The target was 2-oxoglutarate oxidoreductase from the bacterium Anaerococcus, or possibly one domain of it. Enzymes of this name convert 2-oxoglutarate to succinyl-CoA.

Target sequence: MERRILCAGFGGQGVLAMGQMITYAGMVENLEVSWMPSYGPEMRGGAANCSVVLSDSPVGAPNIDVATDVIVMNQPSFDKFKDIVGAGGNLFINSSLIDTKGYGNDEINIYKVPVSSKAKDLGNIKMANMVMLGSFLQVTNLLKLESIIEAFTKVFGDKKKHLIPANKEALNAGMQLILDNETGDECANEGYRKTPEEFAYDEDIRSEITFEYDDNIFDSPLKTAEYALQFEQNAVDYYTYLSKNLNDSYRGIFESVAMQEVEHVDYIKALLEKLENHGDNLNQDFEAYKNIALFEDENYENDEDEMTISALKNALYIEYNELEFYKKASEKVDDKQSKELYSELVKWENDHYNQFDEHTKLHQEQWWADQSFSKL

The binder was a minibinder of 72 residues folded as three helices.

Starting sequence of the binder: SINFLYLQVIFYMGLKQILKEYKESGGEITKEEVKQQMQDFLDWFMENNDLNDDEKDQLRRRLKIFIMMHID

Modelled complex:
Amino acid sequence: MERRILCAGFGGQGVLAMGQMITYAGMVENLEVSWMPSYGPEMRGGAANCSVVLSDSPVGAPNIDVATDVIVMNQPSFDKFKDIVGAGGNLFINSSLIDTKGYGNDEINIYKVPVSSKAKDLGNIKMANMVMLGSFLQVTNLLKLESIIEAFTKVFGDKKKHLIPANKEALNAGMQLILDNETGDECANEGYRKTPEEFAYDEDIRSEITFEYDDNIFDSPLKTAEYALQFEQNAVDYYTYLSKNLNDSYRGIFESVAMQEVEHVDYIKALLEKLENHGDNLNQDFEAYKNIALFEDENYENDEDEMTISALKNALYIEYNELEFYKKASEKVDDKQSKELYSELVKWENDHYNQFDEHTKLHQEQWWADQSFSKL
Amino acid sequence: SINFLYLQVIFYMGLKQILKEYKESGGEITKEEVKQQMQDFLDWFMENNDLNDDEKDQLRRRLKIFIMMHID
């Protein structure tokens, strides 16, 4: 027996925690396990995902080219991963948040489960991941409920042990949705509205920390520098916020990068002064992000690791967009000092990208080590 | 590395202090003098911190950009 399970959604839906729960329960049942949270240059659609392999035999490569089971919690994840399910496999769809638009596939088993609606009815939308996990367990019979409950303390820590009864209720509710056949498209199409947290935690935060622009801005060295200033100031604000609000393990990188973005702001301001339109004549023709609503929710019950992964992925998104901006600016702007500065900024933003990419990998490796197993 | 990120920040703060003293000098410090002070600071900084050749090259390029943007 080998199961290759992909869990995907946005960072606030407890996708990584669900994968950890499956992995740990597999270990409790003496299965060979592999767990790999996704990172990388997913530049649009804030997907959080992980891959879990459970087997009776030693696990080979952790890559999932063809999954036996896919769990998708939001629309972008469904659109991206619905076709990775092999024949005879299972696709679990959060029908509260996903419009399938007549999607069908006769070669697989499709389970449309209104898990966010059910979690909301139980009084805590943040438990949608556990409702889905319950439905998964009921369909697959892969792991015992007792093993999942035992895994809870390992994944969430002793501080959250008091949440076990509520999470067990959510797991049982997910199982009961399958048993009662309370599934299908009609629930998703008629009733569920995203909570403010679900909306703000996903694509909206990314649209507020960066912005779209037309390449014609590069015809003006002054306009280019004004856009660069706004990119850098948004990065300063976001990384400063993260340095104060994430755990101590990541304060150092976000603080250091924030201070380097201040250095970049200083250079762009000096450039603007040389271009003869500094201070009083600066024009901000685009909306600047000044408020990071995602990280103001003190009642966010997804674990600290998922918040950290989401923050690191958002940082990768910022650095990628700055890198692309400065590459274009360095090539297109007709001003010698601008070209020279932007060429160096490309190198500096690439270094920031690599630093965040390495911290994402390191966080994943430490998480695996803490789970008493390692990735091959 | 995180250590080099931090060292870059410290280096930049040092350059800003030298720049501040230059601007507040009222012309007593010349452009050539402040550039030399910044080069001397870079040389000292590279000697007194554990930096590899690539890291030293990065600081040299940062000084070049700093001079271009703030002095020249």
């Amino acid at each position: 027996m080998e199961r290759r399970i992909l869990c995907a959604g946005f960072g606030g839906q407890g996708v990584l925690a669900m994968g950890q729960m499956i992995t740990y329960a597999g270990m409790v049942e003496n299965l060979e396990v592999s767990w790999m949270p996704s990172y990388g240059p997913e530049m649009r659609g804030g997907a959080a995902n992980c891959s879990v392999v459970l087997s009776d035999s030693p696990v080979g490569a952790p890559n999932i080219d063809v999954a036996t089971d896919v769990i998708v919690m939001n629309q972008p994840s469904f659109d991206k991963f619905k076709d990775i399910v092999g024949a005879g496999g299972n696709l679990f769809i959060n029908s509260s948040l996903i419009d399938t638009k007549g999607y069908g596939n006769d070669e697989i088993n499709i389970y449309k489960v209104p898990v966010s609606s059910k979690a909301k009815d139980l009084g805590n939308i943040k438990m949608a991941n556990m409702v889905m996990l319950g439905s998964f367990l009921q369909v697959t019979n892969l792991l015992k409920l007792e093993s999942i409950i035992e895994a809870f303390t390992k994944v969430f820590g002793d501080k959250k042990k008091h949440l076990i009864p509520a999470n067990k209720e959510a797991l049982n509710a997910g199982m009961q949705l399958i048993l009662d056949n309370e599934t299908g498209d009609e629930c998703a199409n008629e009733g569920y509205r995203k909570t403010p947290e679900e909306f703000a935690y996903d694509e909206d935060i990314r649209s507020e920390i960066t912005f779209e622009y037309d390449d014609n801005i590069f015809d003006s060295p002054l306009k280019t520098a004004e856009y660069a200033l706004q990119f850098e100031q948004n990065a300063v604000d976001y990384y400063t916020y993260l340095s104060k609000n994430l755990n101590d393990s990541y304060r150092g990188i976000f603080e250091s990068v924030a201070m380097q973005e201040v250095e970049h702001v200083d250079y762009i301001k000096a450039l603007l002064e040389k271009l003869e339109n500094h201070g009083d004549n600066l024009n901000q023709d685009f909306e600047a992000y000044k408020n990071i609503a995602l990280f103001e929710d003190e009642n966010y019950e997804n674990d600290e690791d998922e918040m950290t992964i989401s923050a690191l992925k958002n940082a990768l998104y910022i650095e990628y967009n700055e890198l692309e901006f400065y590459k274009k600016a360095s090539e297109k702007v007709d001003d010698k000092q601008s070209k020279e500065l932007y060429s160096e900024l490309v190198k500096w933003e690439n270094d920031h990208y690599n630093q965040f990419d390495e911290h994402t990998k390191l966080h994943q490796e430490q998480w695996w080590a803490d789970q008493s197993f390692s990735k091959l | 590395s995180i250590n080099f990120l931090y060292l870059q920040v410290i280096f930049y703060m040092g350059l800003k202090q030298i720049l501040k003293e230059y601007k507040e000098s009222g012309g007593e410090i010349t452009k050539e003098e402040v550039k030399q002070q910044m080069q001397d600071f870079l040389d000292w900084f590279m000697e007194n911190n554990d930096l590899n050749d690539d890291e030293k090259d990065q600081l040299r390029r940062r000084l070049k950009i700093f001079i271009m943007m703030h002095i020249d």

The site lay on a largely helical part of the target. One stretch ran from Gly252 to Lys274, a second from Gln337 to Gln355, and a short segment around Asp280 to Glu287 lay at the edge. Its surface was mixed: Tyr267, Ala270, Leu271, Leu341 and Trp348 offered nonpolar or aromatic contact, while Glu263, Asp266, Glu340 and Glu344 made much of the rest acidic. The starting binder met it with helices 1 and 3. Its Tyr12 and Lys16 reached Asp266, its Arg61 and Arg62 paired with Glu344 and Glu263, and its Met69 lay among the nonpolar residues. The structures and the binding outcomes described here all came from computation; none was measured in an experiment.

Trial 1 combined Y6K + M69F. Tyr6, on helix 1, had no steady contact with the target, whereas Met69, on helix 3, packed against the target's Tyr267, Ala270, Leu271, Lys274 and Leu341. Computed binding went up, and the double mutant became the parent sequence. Phe69 kept most of those contacts and added Gln337, though it lost Ala270. An aromatic ring probably suited this largely nonpolar patch, but Lys6, which only grazed Ser256, arrived in the same step.

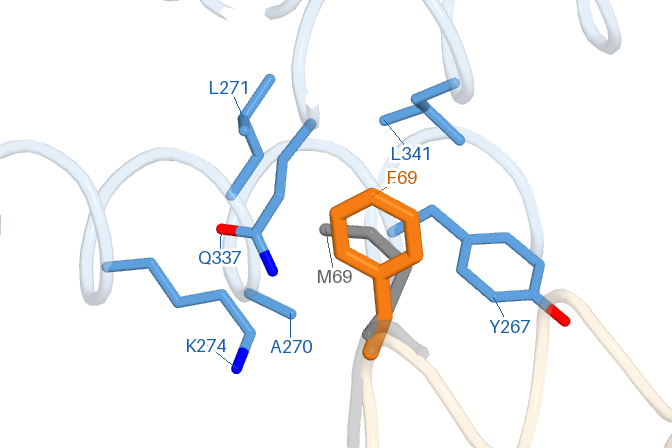
Close-up of M69F, with the old side chain in gray, the new one in orange and target residues Tyr267, Ala270, Leu271, Lys274, Gln337 and Leu341 in blue. Here and below, any dashes link polar atoms that lie close in one sampled model; the discussion ignores those that don't recur across predictions.

Trial 2 tested L5Y + Y12E, both on helix 1. In the parent sequence, Leu5 packed on the target's Ser256 and Gln260, and Tyr12 packed on Glu263 and Tyr267 while hydrogen bonding to Asp266. The pair was computed to be strongly unfavorable and was dropped. Tyr5 turned to Asp351 and Gln355, and Glu12 sat near Glu263, a like charge. Repulsion there is a likely contributor, although contacts made by the binder's Ile2, Gln8 and Val9 also disappeared.

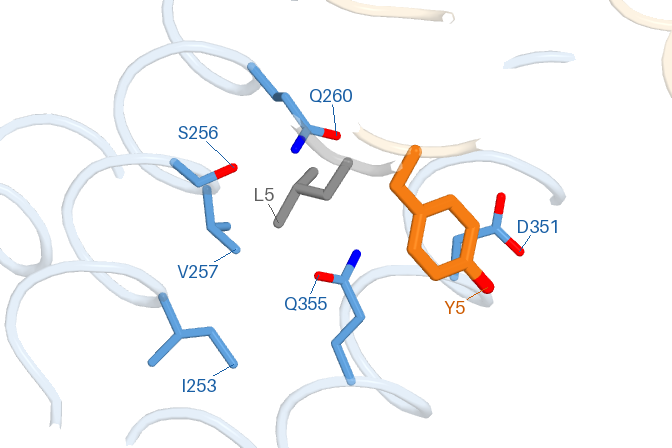
Close-up of L5Y beside target residues Ile253, Ser256, Val257, Gln260, Asp351 and Gln355.

In trial 3 the substitutions were L5M + R61D + F66H. Leu5 touched the target's Ser256 and Gln260; Arg61, on helix 3, formed salt bridges with Glu340 and Glu344; and Phe66 packed on Tyr267. Computed binding went down by a large margin, so the parent sequence stood. Met5 actually reached more residues, adding Val257 and Gln355, and His66 gained a hydrogen bond to Tyr267. Asp61, however, placed a negative charge near Glu344, which probably hurt, though three changes at once prevent a firm assignment.

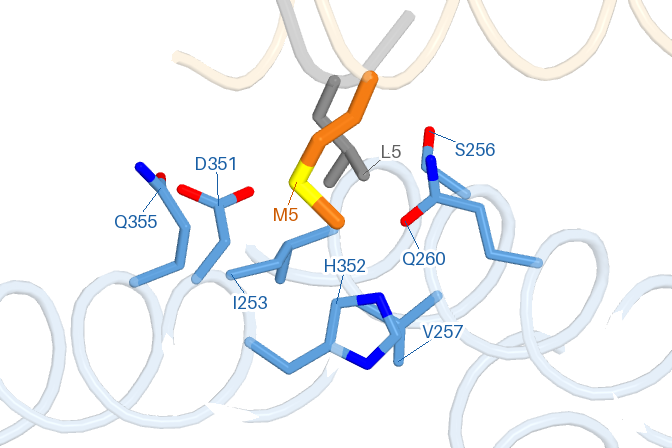
Close-up of L5M with target residues Ile253, Ser256, Val257, Gln260, Asp351, His352 and Gln355.

Trial 4 paired L5F with F69M, the latter restoring the starting residue at position 69. Leu5 still packed on Ser256 and Gln260 of the target, and Phe69 on Tyr267, Leu271, Lys274, Gln337 and Leu341. The combination was computed to be unfavorable, and the parent sequence was kept. Phe5 gained contacts with Val257, Asp351, His352 and Gln355, while Met69 exchanged Gln337 for Ala270. The contact lists alone do not explain the drop, but it agrees with trial 1 if Phe was the better fit at position 69.

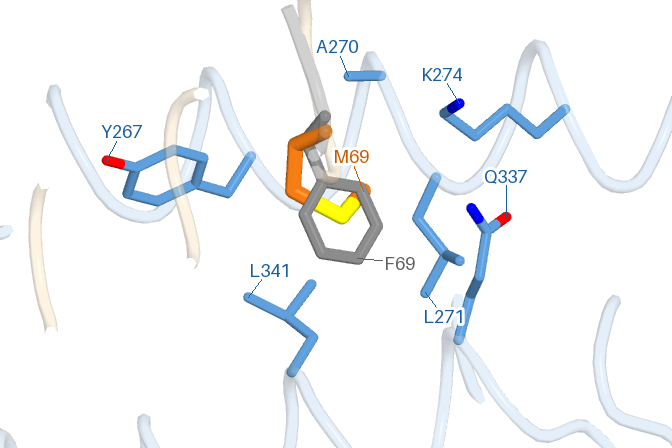
Close-up of F69M among target residues Tyr267, Ala270, Leu271, Lys274, Gln337 and Leu341.

Trial 5 joined Q8R on helix 1 to I65L on helix 3. Gln8 hydrogen bonded to the target's Gln260, and Ile65 packed on Tyr267, Glu340 and Glu344. Computed binding fell sharply, and neither substitution was carried forward. The model did not place either new side chain with confidence, so no contact-based reason can be offered.

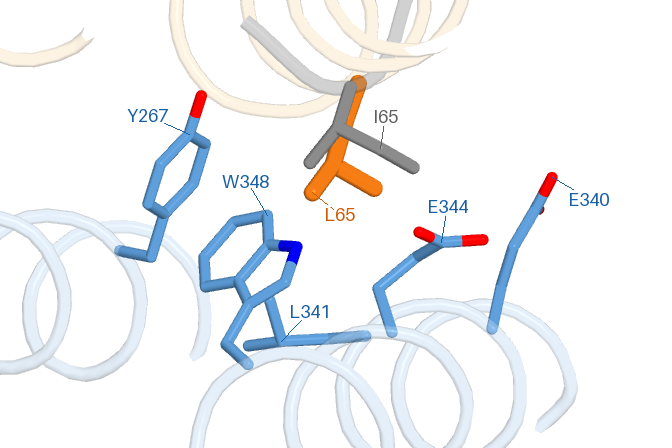
Close-up of I65L near target residues Tyr267, Glu340, Leu341, Glu344 and Trp348.

Trial 6 changed three helix 3 residues at once, R61K + R62S + I65V. Arg61 bridged to the target's Glu340 and Glu344, Arg62 paired with Glu263 and packed on Trp348, and Ile65 lay against Tyr267, Glu340 and Glu344. The triple mutant was computed to be far less favorable than the parent sequence, which was retained. Lys61 kept only packing on Glu344, and Ser62 made no more than slight contact with Tyr267. Val65 still packed on the target, now including Trp348. The loss of salt bridges to an acidic surface is the plainest likely cause.

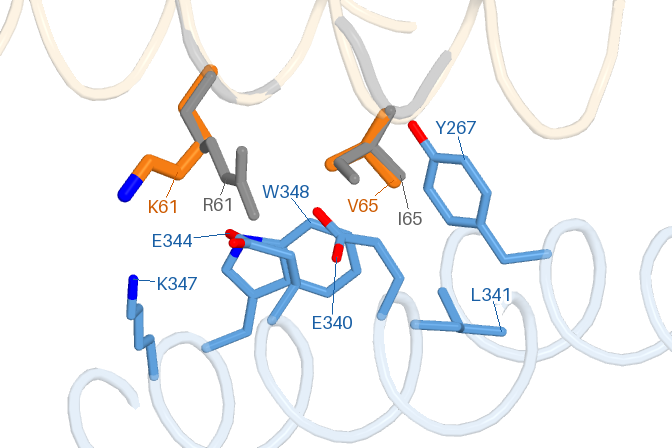
Close-up of I65V and R61K with target residues Tyr267, Glu340, Leu341, Glu344, Lys347 and Trp348.

Trial 7 was Q8L + K64H. Gln8 made its hydrogen bond to the target's Gln260, while Lys64, on helix 3, had no steady contact. Computed binding went down, and the parent sequence remained in place. Leu8 packed on Gln260 but could not hydrogen bond through its side chain, a probable cost at a polar partner. His64 gained a hydrogen bond to Glu340, which evidently did not make up the difference.

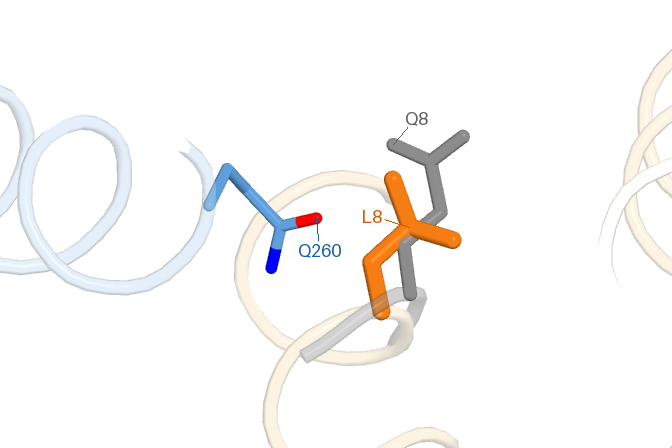
Close-up of Q8L beside target residue Gln260.

Trial 8 introduced Q58S + R62M on helix 3. Gln58 made only slight contact with the target's Asp351; Arg62 held its salt bridge with Glu263 and packed on Trp348. The result was a large fall in computed binding, and the parent sequence was unchanged. Ser58 touched nothing steadily, and Met62 merely brushed Tyr267. Since Met carries no charge, the missing salt bridge probably mattered more than the faint contact lost at position 58.

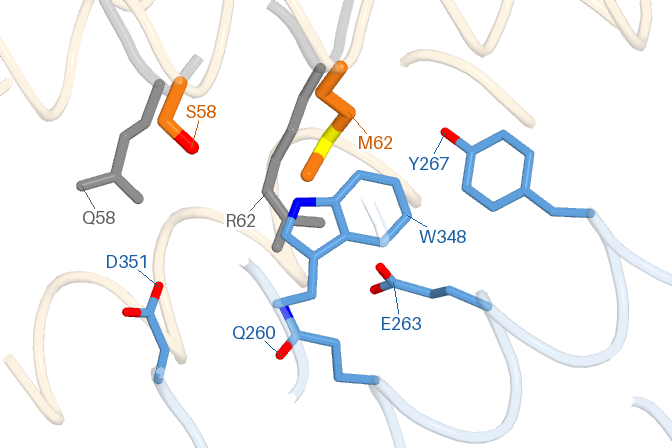
Close-up of R62M and Q58S with target residues Gln260, Glu263, Tyr267, Trp348 and Asp351.

In trial 9, S1L was made with R61Y. Ser1, in the loop before helix 1, lightly touched the target's Gln355, and Arg61 again supplied salt bridges to Glu340 and Glu344. The pair was computed to be highly unfavorable and was not kept. Tyr61 packed on Glu344 and hydrogen bonded to it, but had no positive charge to offer, a plausible weakness beside two acids. Leu1 made only slight contacts, with Gln355, Glu358 and His359.

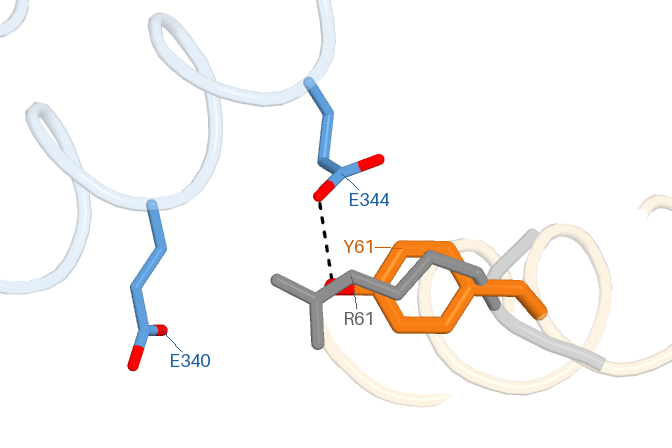
Close-up of R61Y facing target residues Glu340 and Glu344.

Trial 10 brought back I65L, this time with H70F. Ile65 packed on the target's Tyr267, Glu340 and Glu344, and His70, near the end of helix 3, packed on Tyr267. Computed binding went up, and both substitutions entered the parent sequence. Leu65 packed on Tyr267, Glu344 and Trp348, while Phe70 covered Asp266, Tyr267 and Ala270. The added aromatic contact at position 70 probably helped, though the two shares cannot be separated. The I65L change had failed beside Q8R in trial 5, which makes Q8R the likelier source of that earlier loss.

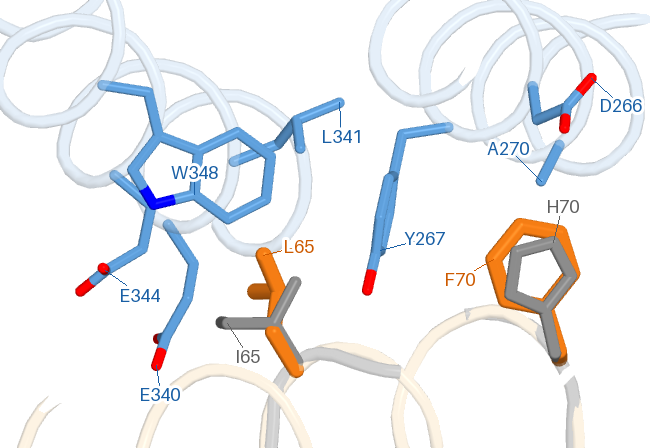
Close-up of I65L and H70F with target residues Asp266, Tyr267, Ala270, Glu340, Leu341, Glu344 and Trp348.

Trial 11 comprised S1A + F66Y + F70N. Ser1 had its slight contact with the target's Gln355, Phe66 made a backbone hydrogen bond to Tyr267, and Phe70 packed on Asp266, Tyr267 and Ala270. The set was computed to be much less favorable, leaving the parent sequence as it was. Tyr66 packed on Tyr267, but the backbone hydrogen bond was gone, and Asn70 only skimmed Tyr267. Replacing a large aromatic side chain with a small polar one at position 70 is a likely part of the loss.

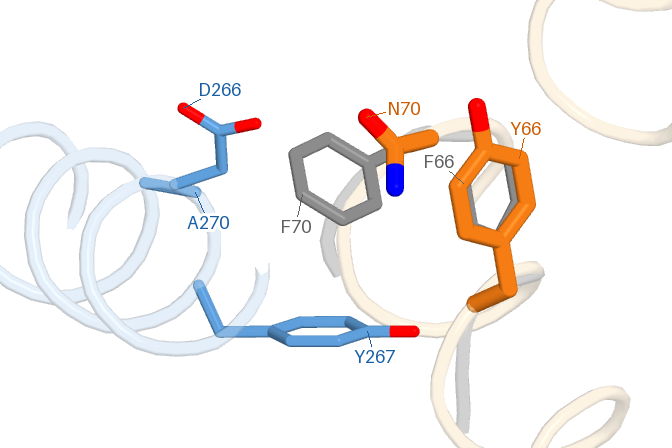
Close-up of F70N and F66Y near target residues Asp266, Tyr267 and Ala270.

Trial 12 combined R62H + F69S. Arg62 bridged to the target's Glu263 and packed on Trp348; Phe69 packed on Tyr267, Ala270, Leu271, Lys274, Gln337 and Leu341. Computed binding dropped steeply, and the substitutions were discarded. His62 packed on Glu344 and Trp348 without the salt bridge. Ser69 retained packing only on Tyr267, plus a backbone hydrogen bond to Lys274. Ser was probably too small to fill the space left by Phe, but the change at position 62 may have contributed as well.

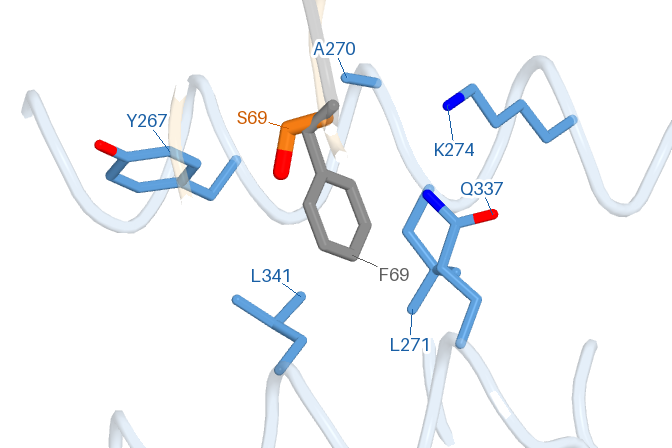
Close-up of F69S among target residues Tyr267, Ala270, Leu271, Lys274, Gln337 and Leu341.

Trial 13 consisted of Y12F + M13L + F70N. Tyr12 packed on the target's Glu263 and Asp266 and hydrogen bonded to Asp266, Met13 lightly touched Met259, and Phe70 packed as before. The outcome was strongly unfavorable by computation, and the parent sequence persisted. Phe12, lacking the hydroxyl, kept only Glu263; Leu13 had no steady contact; and Asn70 again made only slight contact with Tyr267. The lost hydrogen bond and the lost aromatic packing are both credible causes.

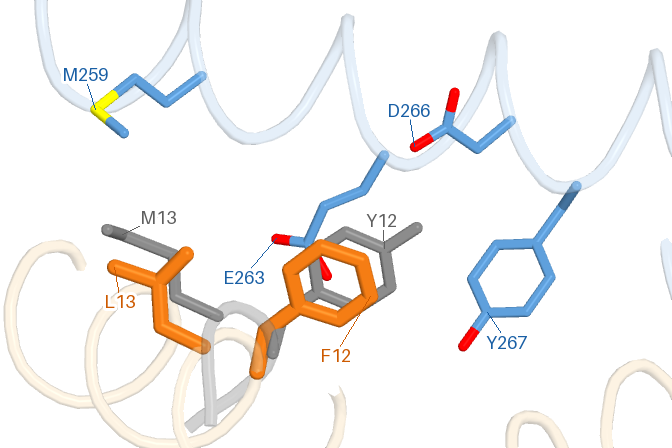
Close-up of Y12F and M13L with target residues Met259, Glu263, Asp266 and Tyr267.

Trial 14 was V9S + K20Q + V34L. Val9, on helix 1, packed on the target's Met259, whereas Lys20 on helix 1 and Leu34's predecessor, Val34 on helix 2, had no steady contact. This combination was computed to be favorable and replaced the parent sequence. Ser9 made only light contacts with Ser256, Met259 and Gln260, and the other two new residues still touched nothing steadily. A backbone hydrogen bond from Leu5 to Gln260 and a salt bridge from Arg61 to Glu344 appeared, but the contacts do not show which substitution was responsible.

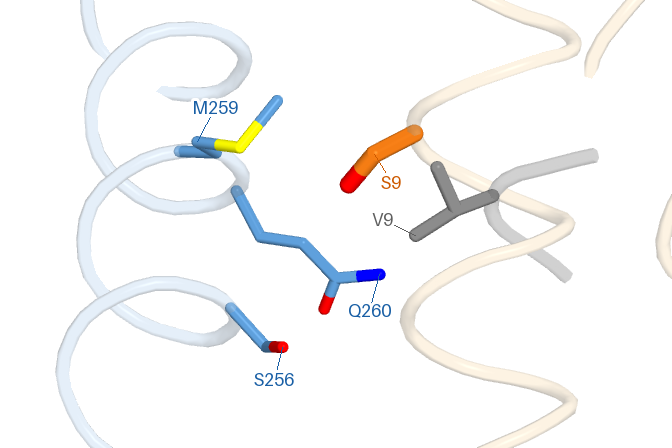
Close-up of V9S with target residues Ser256, Met259 and Gln260.

The product of trial 14 was therefore the best design overall, with computed binding far above that of the starting sequence. It carried Y6K, V9S, K20Q, V34L, I65L, M69F and H70F.

Final sequence of the binder: SINFLKLQSIFYMGLKQILQEYKESGGEITKEELKQQMQDFLDWFMENNDLNDDEKDQLRRRLKLFIMFFID

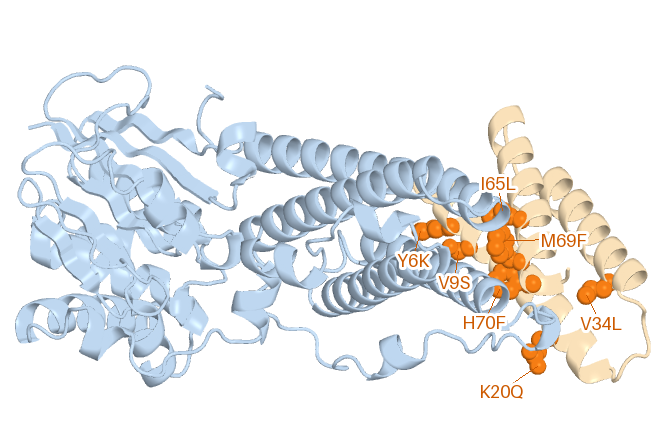
The whole final complex, with the target in pale blue, the binder in pale orange and the side chains that differ from the start as orange spheres.

Taken together, the predictions favored a binder that offered this target aromatic packing flanked by positive charge. Position 69 called for a large aromatic side chain against Tyr267, Leu271 and Leu341: Phe was present in the gains, and both Met and Ser accompanied losses. Phe was likewise favored at position 70, where Asn appeared in two large losses. Leu served at position 65, although its one success came together with Phe70.

Around this core, the acidic residues favored Arg at position 61, facing Glu344, and at position 62, facing Glu263. Every replacement tried at either position accompanied a large loss, always alongside other changes. Tyr12, which both packed and hydrogen bonded at Asp266, was best left alone, as was Gln8 at Gln260. Leu5 and Phe66 were also safer unchanged, though no trial isolated them.

The predictions advised against negative charge near Glu263 or Glu344, against uncharged substitutes for the two arginines, and against small or polar side chains at positions 69 and 70. Position 9 tolerated Ser in company with two changes away from the interface. More contacts did not guarantee a better outcome, as Phe5 showed in trial 4, so the kind of contact deserves as much attention as the number.